# Fitting a helical minibinder to a Bacteroidota HTH-type transcriptional regulator

A surface that mixes oily side chains with charges poses a chemical problem. Covering nonpolar groups releases ordered water, but covering polar groups costs energy unless they find new partners. Our target, a helix-turn-helix (HTH) transcriptional regulator from Bacteroidota, offers such a surface, spread over helices and loops.

Target sequence, possibly a single domain of the protein: MFSKSCEYGLRAAIFIAQQSLLENKSGVKMVAEKIGSPEAFTGKILKDLSKERIIKSVKGPYGGFYIEKEAMKKTTLLDIVRAIDGDKIYKGCALGLEKCSEKKPCPLHNQFVEVREHIRKMLRENTLLSMTDKQTLFFLKI

Starting binder, 78 residues: HSGIQVFLLLRMIDILFRVADEREDEEFGREMPEFIRFLIESFKSGNIDRAIRAFYDFMKKYNVSEEDAEEVERLLSQ

The two are predicted to dock like this:
């Protein structure tokens, strides 16, 4: 369902948000280490998030990536998923086969559409800030 | 409501979709939408332990790999 980029993008944004609440900026190496992703792959993810204005960066030896607290209140998990994967989460059926297409809809097609919509709603209803609150173990699970 | 609970639920759902893509099992595909709805409702009502146990049993019923089962066990050890 989620691409590898999207999984790591969610982890990265949440980690950067938590660090930003501590007034810390995060470099690519630190983020890659924390989310368990190769540095080059992480750099691409952070570039995509920055391009979509999910995260900000400051250059220099004490620079790095950060998120302003007001932005954390407005940014949803759905915004992050769209920034990385676009509309891929809404496409296709669970089986990924043509039998669930518009040409050959199956009884399961509508049920999977409903499931994807529930997931979309859950992603839309959770802000980046809500994912940082009271979550000391979050970084150790994924 | 908790961020940890939301992430756990999303992880469970992602595992189910991955298994569905890998197996192309018709019975699994038929049961998965209702099971996901059950998981979502269980999390909303606060029955997290029930959801985790049911997830483990669902994975076991379809002989999902030991690596995926161990991941669920790690989540249960929180």
């Amino acid at each position: 369902m989620f691409s590898k980029s999207c999984e790591y993008g969610l982890r990265a944004a949440i980690f950067i948000a938590q660090q930003s609440l501590l007034e810390n900026k995060s470099g690519v190496k630190m983020v890659a280490e924390k989310i368990g992703s190769p540095e080059a792959f992480t750099g691409k993810i952070l570039k995509d998030l920055s391009k979509e204005r999910i995260i900000k960066s400051v250059k220099g030896p004490y620079g790095g990536f950060y998120i302003e607290k007001e932005a954390m209140k407005k940014t949803t998990l759905l915004d992050i998923v769209r920034a990385i994967d676009g509309d891929k989460i809404y496409k296709g059926c669970a089986l990924g086969l043509e039998k669930c297409s518009e040409k050959k809809p199956c009884p399961l097609h509508n049920q999977f559409v409903e499931v994807r919509e529930h997931i979309r709603k859950m992603l839309r209803e959770n802000t980046l800030l809500s994912m940082t609150d009271k979550q000391t173990l979050f970084f150790l699970k994924i | 409501h908790s961020g940890i609970q939301v992430f756990l639920l999303l992880r469970m759902i992602d595992i189910l979709f991955r298994v569905a893509d890998e197996r192309e099992d018709e019975e699994f595909g038929r049961e998965m939408p209702e099971f996901i709805r059950f998981l979502i409702e269980s999390f909303k009502s606060g029955n997290i332990d029930r959801a985790i146990r049911a997830f483990y049993d669902f994975m076991k019923k379809y002989n999902v790999s030991e690596e995926d089962a161990e991941e669920v066990e790690r989540l249960l050890s929180q």

All structures and binding effects here are model predictions, and experiments might show otherwise. Each mutant is built on, and compared with, the best design so far, called the reference. Edits always refer to the binder.

## p.Phe7Thr/p.Asp14Leu

In binder helix 1, Phe7 rests against target Met131. Asp14 touches target Phe2 and hydrogen-bonds to its backbone, but lies near the like charge of target Glu7.

The pair is predicted to weaken binding, and we discard it. The mutant has no reliable pose from which to read contacts. Threonine offers less nonpolar surface and leucine cannot make the side-chain hydrogen bond, so either loss may outweigh relief from repulsion.

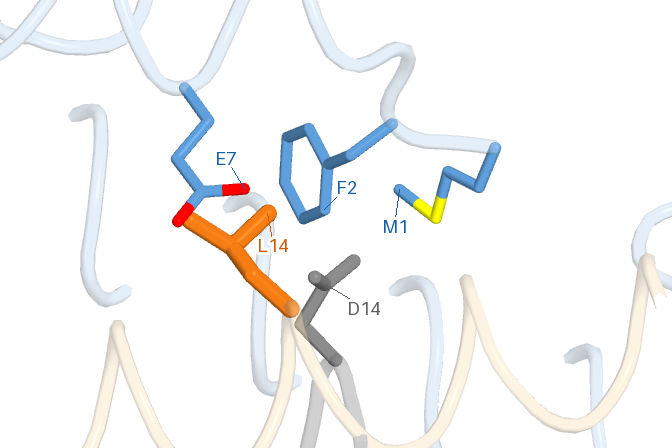
The p.Asp14Leu edit near target Met1, Phe2 and Glu7, with the old side chain gray, the new one orange and target residues blue. Here and below, any dashes link polar atoms that lie close in one sampled model; only those that persist from model to model count as bonds in the text.

## p.Pro33Leu

Pro33, in binder helix 2, touches target Gln111 and Phe112.

Predicted binding strengthens, making this mutant the reference. Leu33 keeps both neighbors and adds target Leu108 and Val115. Leucine probably fills this nonpolar patch more fully, and it restores the backbone NH that proline denies a helix. Elsewhere, binder Glu26 and Ile40 gain contacts while Met32 loses one.

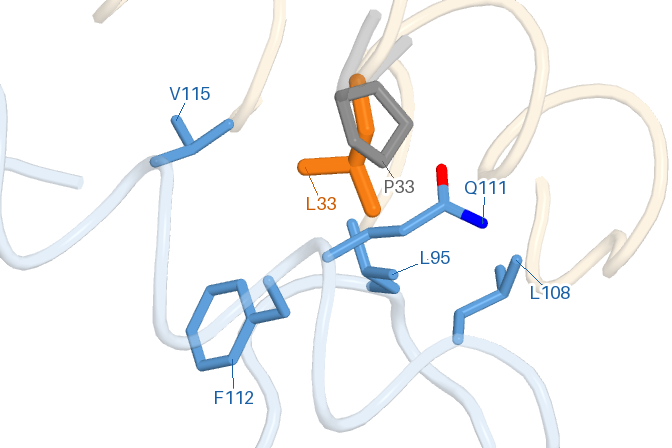
The p.Pro33Leu edit among target Leu95, Leu108, Gln111, Phe112 and Val115.

## p.Phe17Ile/p.Arg30Asn

Binder Phe17, in helix 1, nestles among target Met1, Ala94, Leu95, Phe112, Val115 and Ile119. Arg30, in helix 2, leans on target Leu108.

Binding is predicted to stay about the same, so the reference stands. The pose shifts: Ile17 retains only target Phe112, while Asn30 hydrogen-bonds to target Gln111. The new bond and rearranged contacts may offset the loss of the ring.

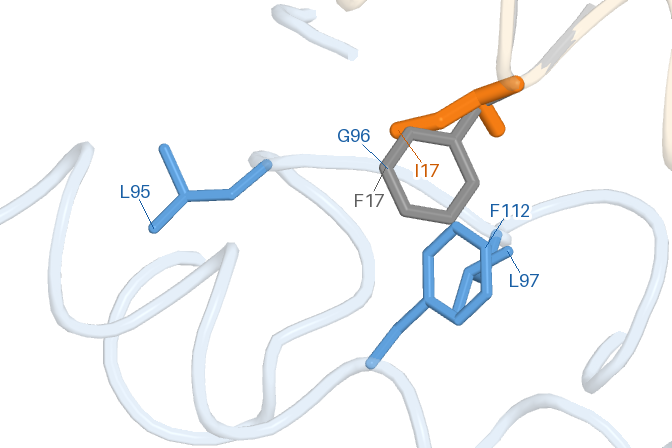
The p.Phe17Ile edit near target Leu95, Gly96, Leu97 and Phe112, with the old binder laid onto the new pose.

## p.Glu26Arg/p.Lys44Ser

Both positions lie in binder helix 2. Glu26 contacts target Pro107 and Leu108, and Lys44 just grazes target His118.

These edits leave predicted binding essentially unchanged and are not kept. Arg26 still meets target Pro107, while Ser44 has no stable partner. The contact at 26 may depend more on side-chain carbons than on charge.

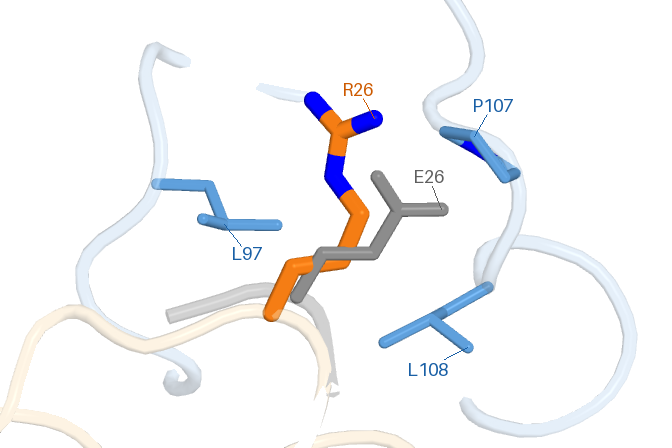
The p.Glu26Arg edit beside target Leu97, Pro107 and Leu108.

## p.Ile4Tyr/p.Val6Tyr

Early in binder helix 1, Ile4 touches target Gln135 and Phe139, and its backbone hydrogen-bonds to target Thr136. Val6 sits against target Asn126 and Met131.

This mutant is predicted to weaken binding greatly and is dropped. It cannot be placed on the target with confidence. The bulky rings may crowd a closely fitted helix end, though we cannot tell whether one or both are responsible.

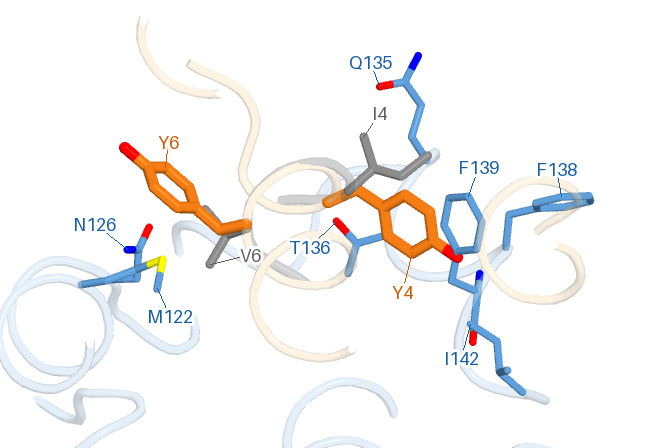
The p.Ile4Tyr/p.Val6Tyr mutant laid onto the earlier pose, near target Met122, Asn126, Gln135, Thr136 and Phe139.

## p.Phe7Leu/p.Asp14Arg

Binder Phe7 now contacts target Met131 and Phe139. Asp14 hydrogen-bonds to the backbone of target Met1 and Phe2, still close to target Glu7.

Together the edits are predicted to strengthen binding, and both enter the reference. Leu7 keeps target Met131. Arg14 gives up the backbone bonds, lies along target Phe2 and Lys4, and forms a salt bridge with target Glu7. Turning repulsion into attraction is a plausible gain that the earlier Leu14 could not offer, but neither edit is isolated.

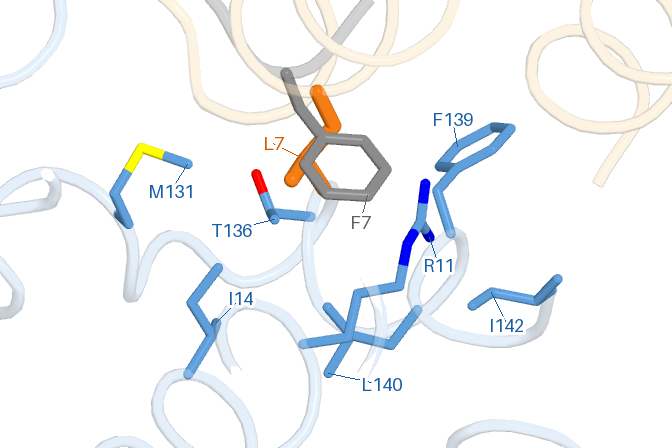
The p.Phe7Leu edit near target Arg11, Ile14, Met131 and Phe139.

## p.Arg11Met/p.Leu76Ile

Binder Arg11, in helix 1, forms a salt bridge with target Glu7, despite the nearby positive charge of target Arg11. Leu76, in binder helix 4, has no lasting target contact.

Weaker binding is predicted, so neither edit is retained. Met11 still touches target Glu7 but cannot pair with its charge, and Ile76 stays off the interface. The lost salt bridge is the likelier cause, although isoleucine could also disturb the binder's fold.

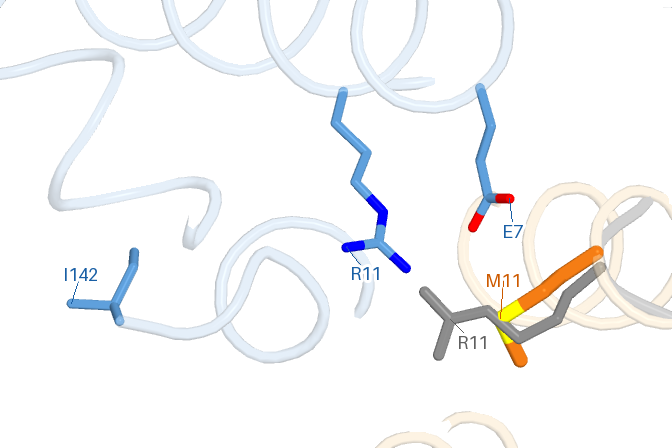
The p.Arg11Met edit beside target Glu7, Arg11 and Ile142.

## p.Asp21Glu

Asp21, in binder helix 1, only brushes target Leu95 and Gly96.

The edit has no clear effect on predicted binding and is set aside. Glu21 also reaches target Met1, but all its contacts remain faint. A longer acid apparently finds nothing to grip at this edge.

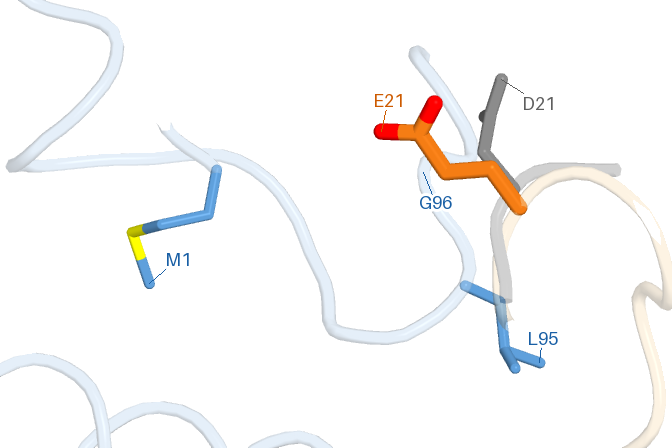
The p.Asp21Glu edit near target Met1, Leu95 and Gly96.

## p.Leu10Ala/p.Gln78Met

Binder Leu10, in helix 1, fits against target Phe2, Met122 and Leu123. Gln78, the binder's last residue, touches target Phe139 and hydrogen-bonds to the backbone of target Lys141.

Predicted binding weakens sharply, and the reference stays. Ala10 reaches only target Phe2. Met78 lies along target Phe139, Leu140 and Lys141 without the hydrogen bond, and binder Glu26 and Arg30 lose target Leu108. A cavity left at position 10 is a likely explanation, though the edits are not separated.

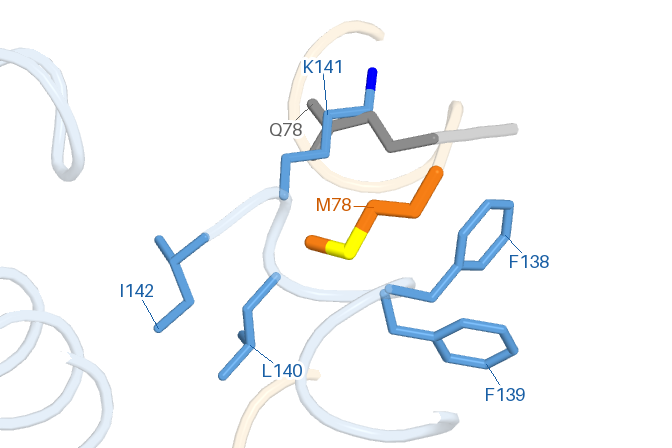
The p.Gln78Met edit beside target Phe139, Leu140 and Lys141.

## p.Glu22Lys

Glu22, in binder helix 1, makes no persistent contact with the target.

Reversing its charge makes little difference to predicted binding, and we keep glutamate. Lys22 finds no partner either, so the target probably senses little of this position.

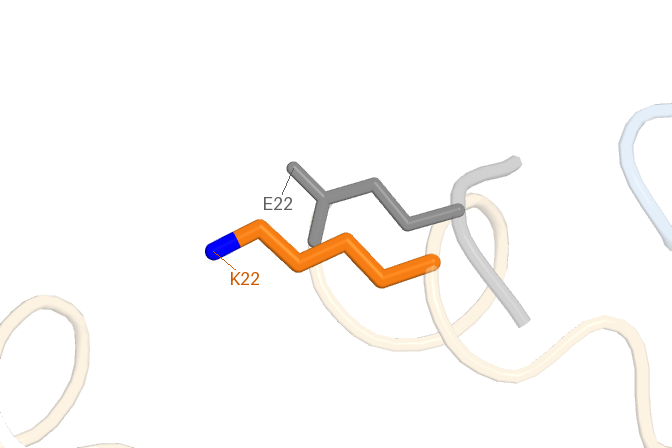
The p.Glu22Lys edit, with no target residue close enough to be drawn.

## p.Gly3Ala/p.Phe17Lys

At the start of binder helix 1, Gly3 skims target Met131, Asp133 and Thr136. Phe17 lies against target Met1, Ala94, Leu95 and Phe112.

The combination is predicted to weaken binding and is not carried forward. Ala3 presses on target Met131 and Thr136, while binder Ile4 loses its backbone bond to that threonine. Lys17 hydrogen-bonds to the backbone of target Cys93 but loses target Leu95. The added methyl may displace the helix end, or a charge may sit poorly where nonpolar isoleucine seemed acceptable.

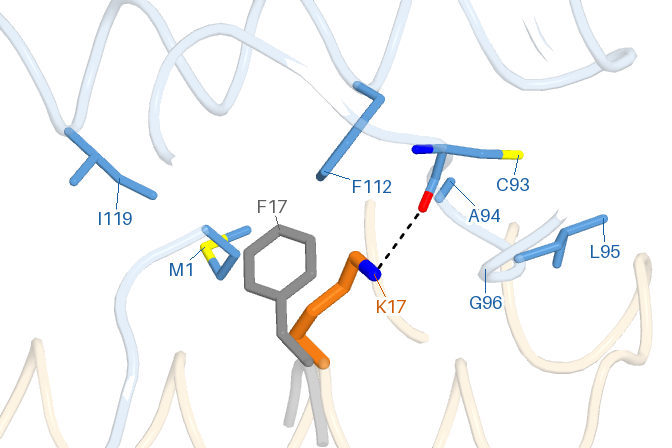
The p.Phe17Lys edit among target Met1, Cys93, Ala94, Leu95 and Phe112.

## p.Asp21Gln/p.Glu24Leu

Binder Asp21 lightly touches target Leu95 and Gly96. Glu24, in the following binder loop, grazes target Gly96 and Leu97.

Predicted binding hardly moves, and the reference is unchanged. Gln21 hydrogen-bonds to the backbone of target Ala94, and Leu24 settles against target Gly96. Such edge contacts may only replace equally good ones with water.

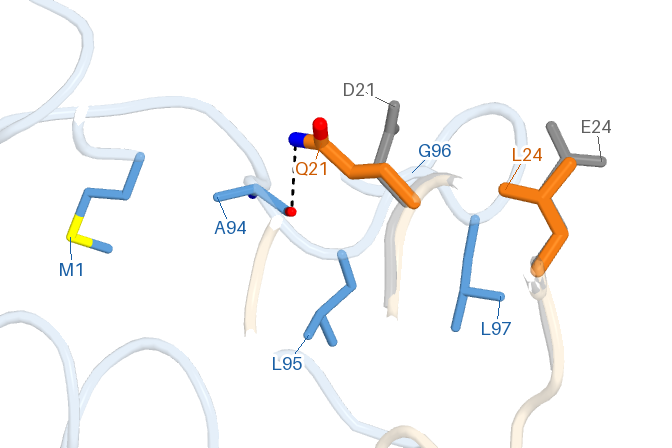
The p.Asp21Gln/p.Glu24Leu edits along target Met1, Ala94, Leu95, Gly96 and Leu97.

## p.Glu71Ala/p.Ser77Ala

In binder helix 4, Glu71 has marginal contact with target Lys4, and Ser77 has no consistent partner.

The mutant is predicted to bind about as well as the reference and is not adopted. Neither alanine engages the target, which suggests that the original side chains contribute little.

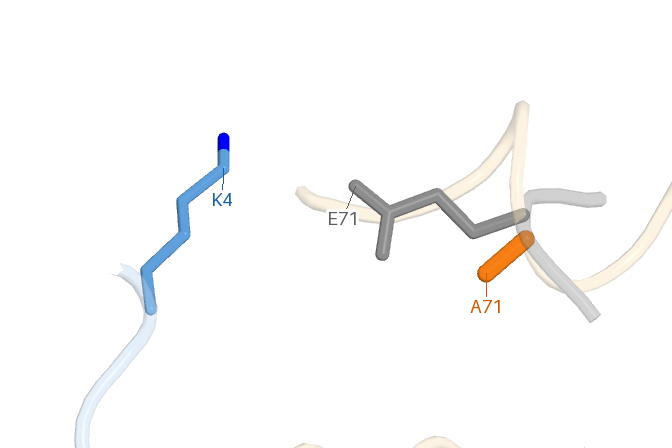
The p.Glu71Ala edit near target Lys4.

## p.Leu7Met

Binder Leu7 rests on target Met131.

No appreciable change in binding is predicted, so leucine stays. Met7 keeps that neighbor and adds target Leu10. The site seems to accept either medium-sized nonpolar side chain.

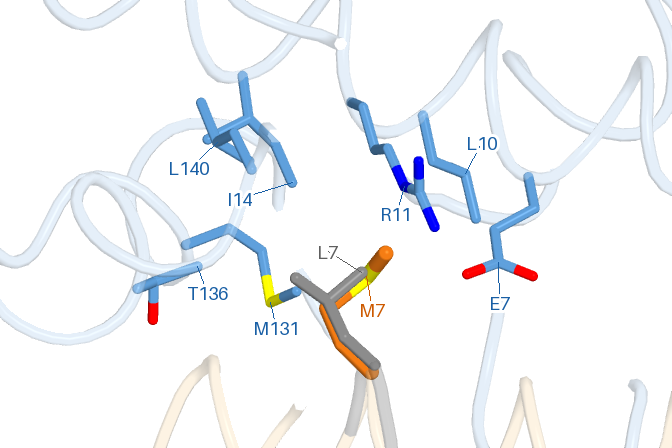
The p.Leu7Met edit near target Leu10, Arg11, Ile14 and Met131.

## p.Ile4Lys/p.Arg37Leu

Binder Ile4 touches target Gln135 and Phe139, with its backbone bonded to target Thr136. Arg37, in binder helix 2, forms a salt bridge with target Glu114.

The pair is predicted to strengthen binding and becomes the reference. Lys4 preserves the backbone bond and the contact with target Phe139. Leu37 trades the salt bridge for contact with target Val115 and His118, and the backbone of binder Gly3 gains a hydrogen bond to target Asp133.

Extending the nonpolar face beside binder Leu33 may be worth more than the ion pair. Flexible lysine may also fit where tyrosine could be too bulky, so credit cannot be assigned to either edit.

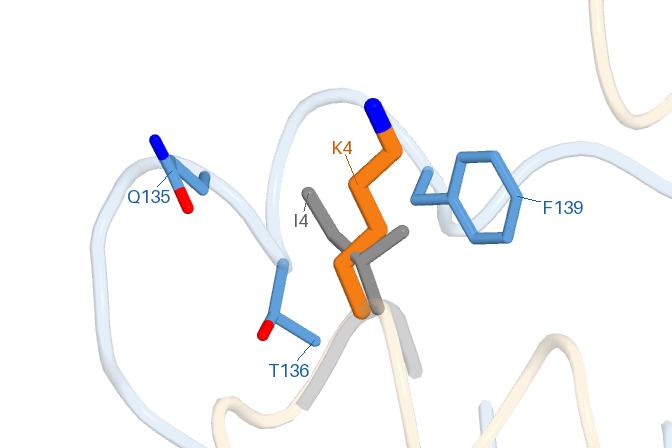
The p.Ile4Lys edit beside target Gln135, Thr136 and Phe139.

## p.Gln78Asn

Binder Gln78 contacts target Phe139 and Lys141 and hydrogen-bonds to the latter's backbone.

Shortening it leaves predicted binding much as it was, and glutamine remains. Asn78 keeps only target Phe139. The hydrogen bond thus appears dispensable, which adds to the suspicion that p.Leu10Ala drove the earlier large loss.

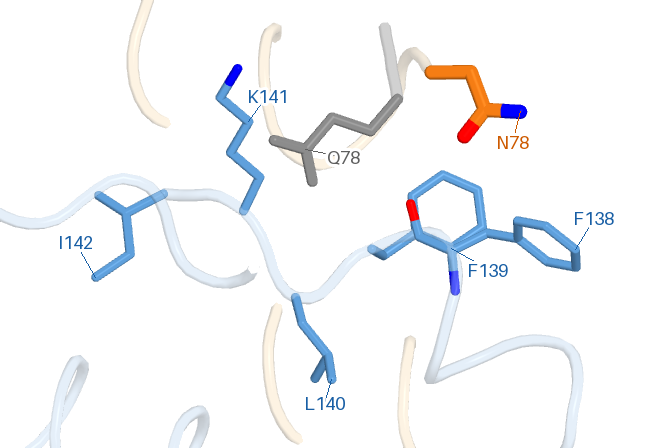
The p.Gln78Asn edit near target Phe139, Leu140 and Lys141.

## The resulting design

The best design carries p.Ile4Lys/p.Phe7Leu/p.Asp14Arg/p.Pro33Leu/p.Arg37Leu. It has a confidently modelled interface and is predicted to bind far more strongly than the starting binder.

Final sequence: HSGKQVLLLLRMIRILFRVADEREDEEFGREMLEFILFLIESFKSGNIDRAIRAFYDFMKKYNVSEEDAEEVERLLSQ

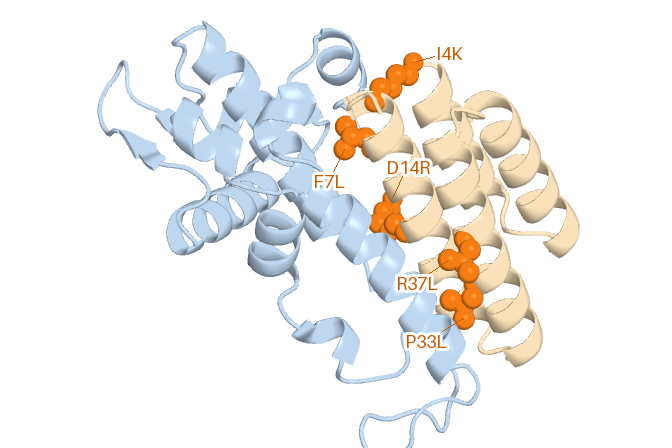
The whole final complex, with the target pale blue, the binder pale orange and side chains that differ from the start as orange spheres.

## What this target wants from a binder

The predictions favor nonpolar faces on binder helices 1 and 2. The clearest case is leucine at 33, against target Leu108, Phe112 and Val115. Evidence from paired edits also supports leucine at 10, facing target Phe2, Met122 and Leu123, a nonpolar residue at 17, and leucine at 37. At 7, leucine and methionine serve about equally beside target Met131.

Among polar features, the predictions favor arginines at binder positions 11 and 14, paired with target Glu7. They also favor a snug start to helix 1, with Gly3, Lys4 and Val6, where the binder's backbone can bond to target Asp133 and Thr136. The substitutions tried at peripheral positions 21, 22, 24, 26, 44, 71 and 77 make little predicted difference.

The changes to avoid, each tested only within a pair, are tyrosines at 4 and 6, alanine at 3 or 10, threonine at 7, lysine at 17, and uncharged side chains at 11 or 14.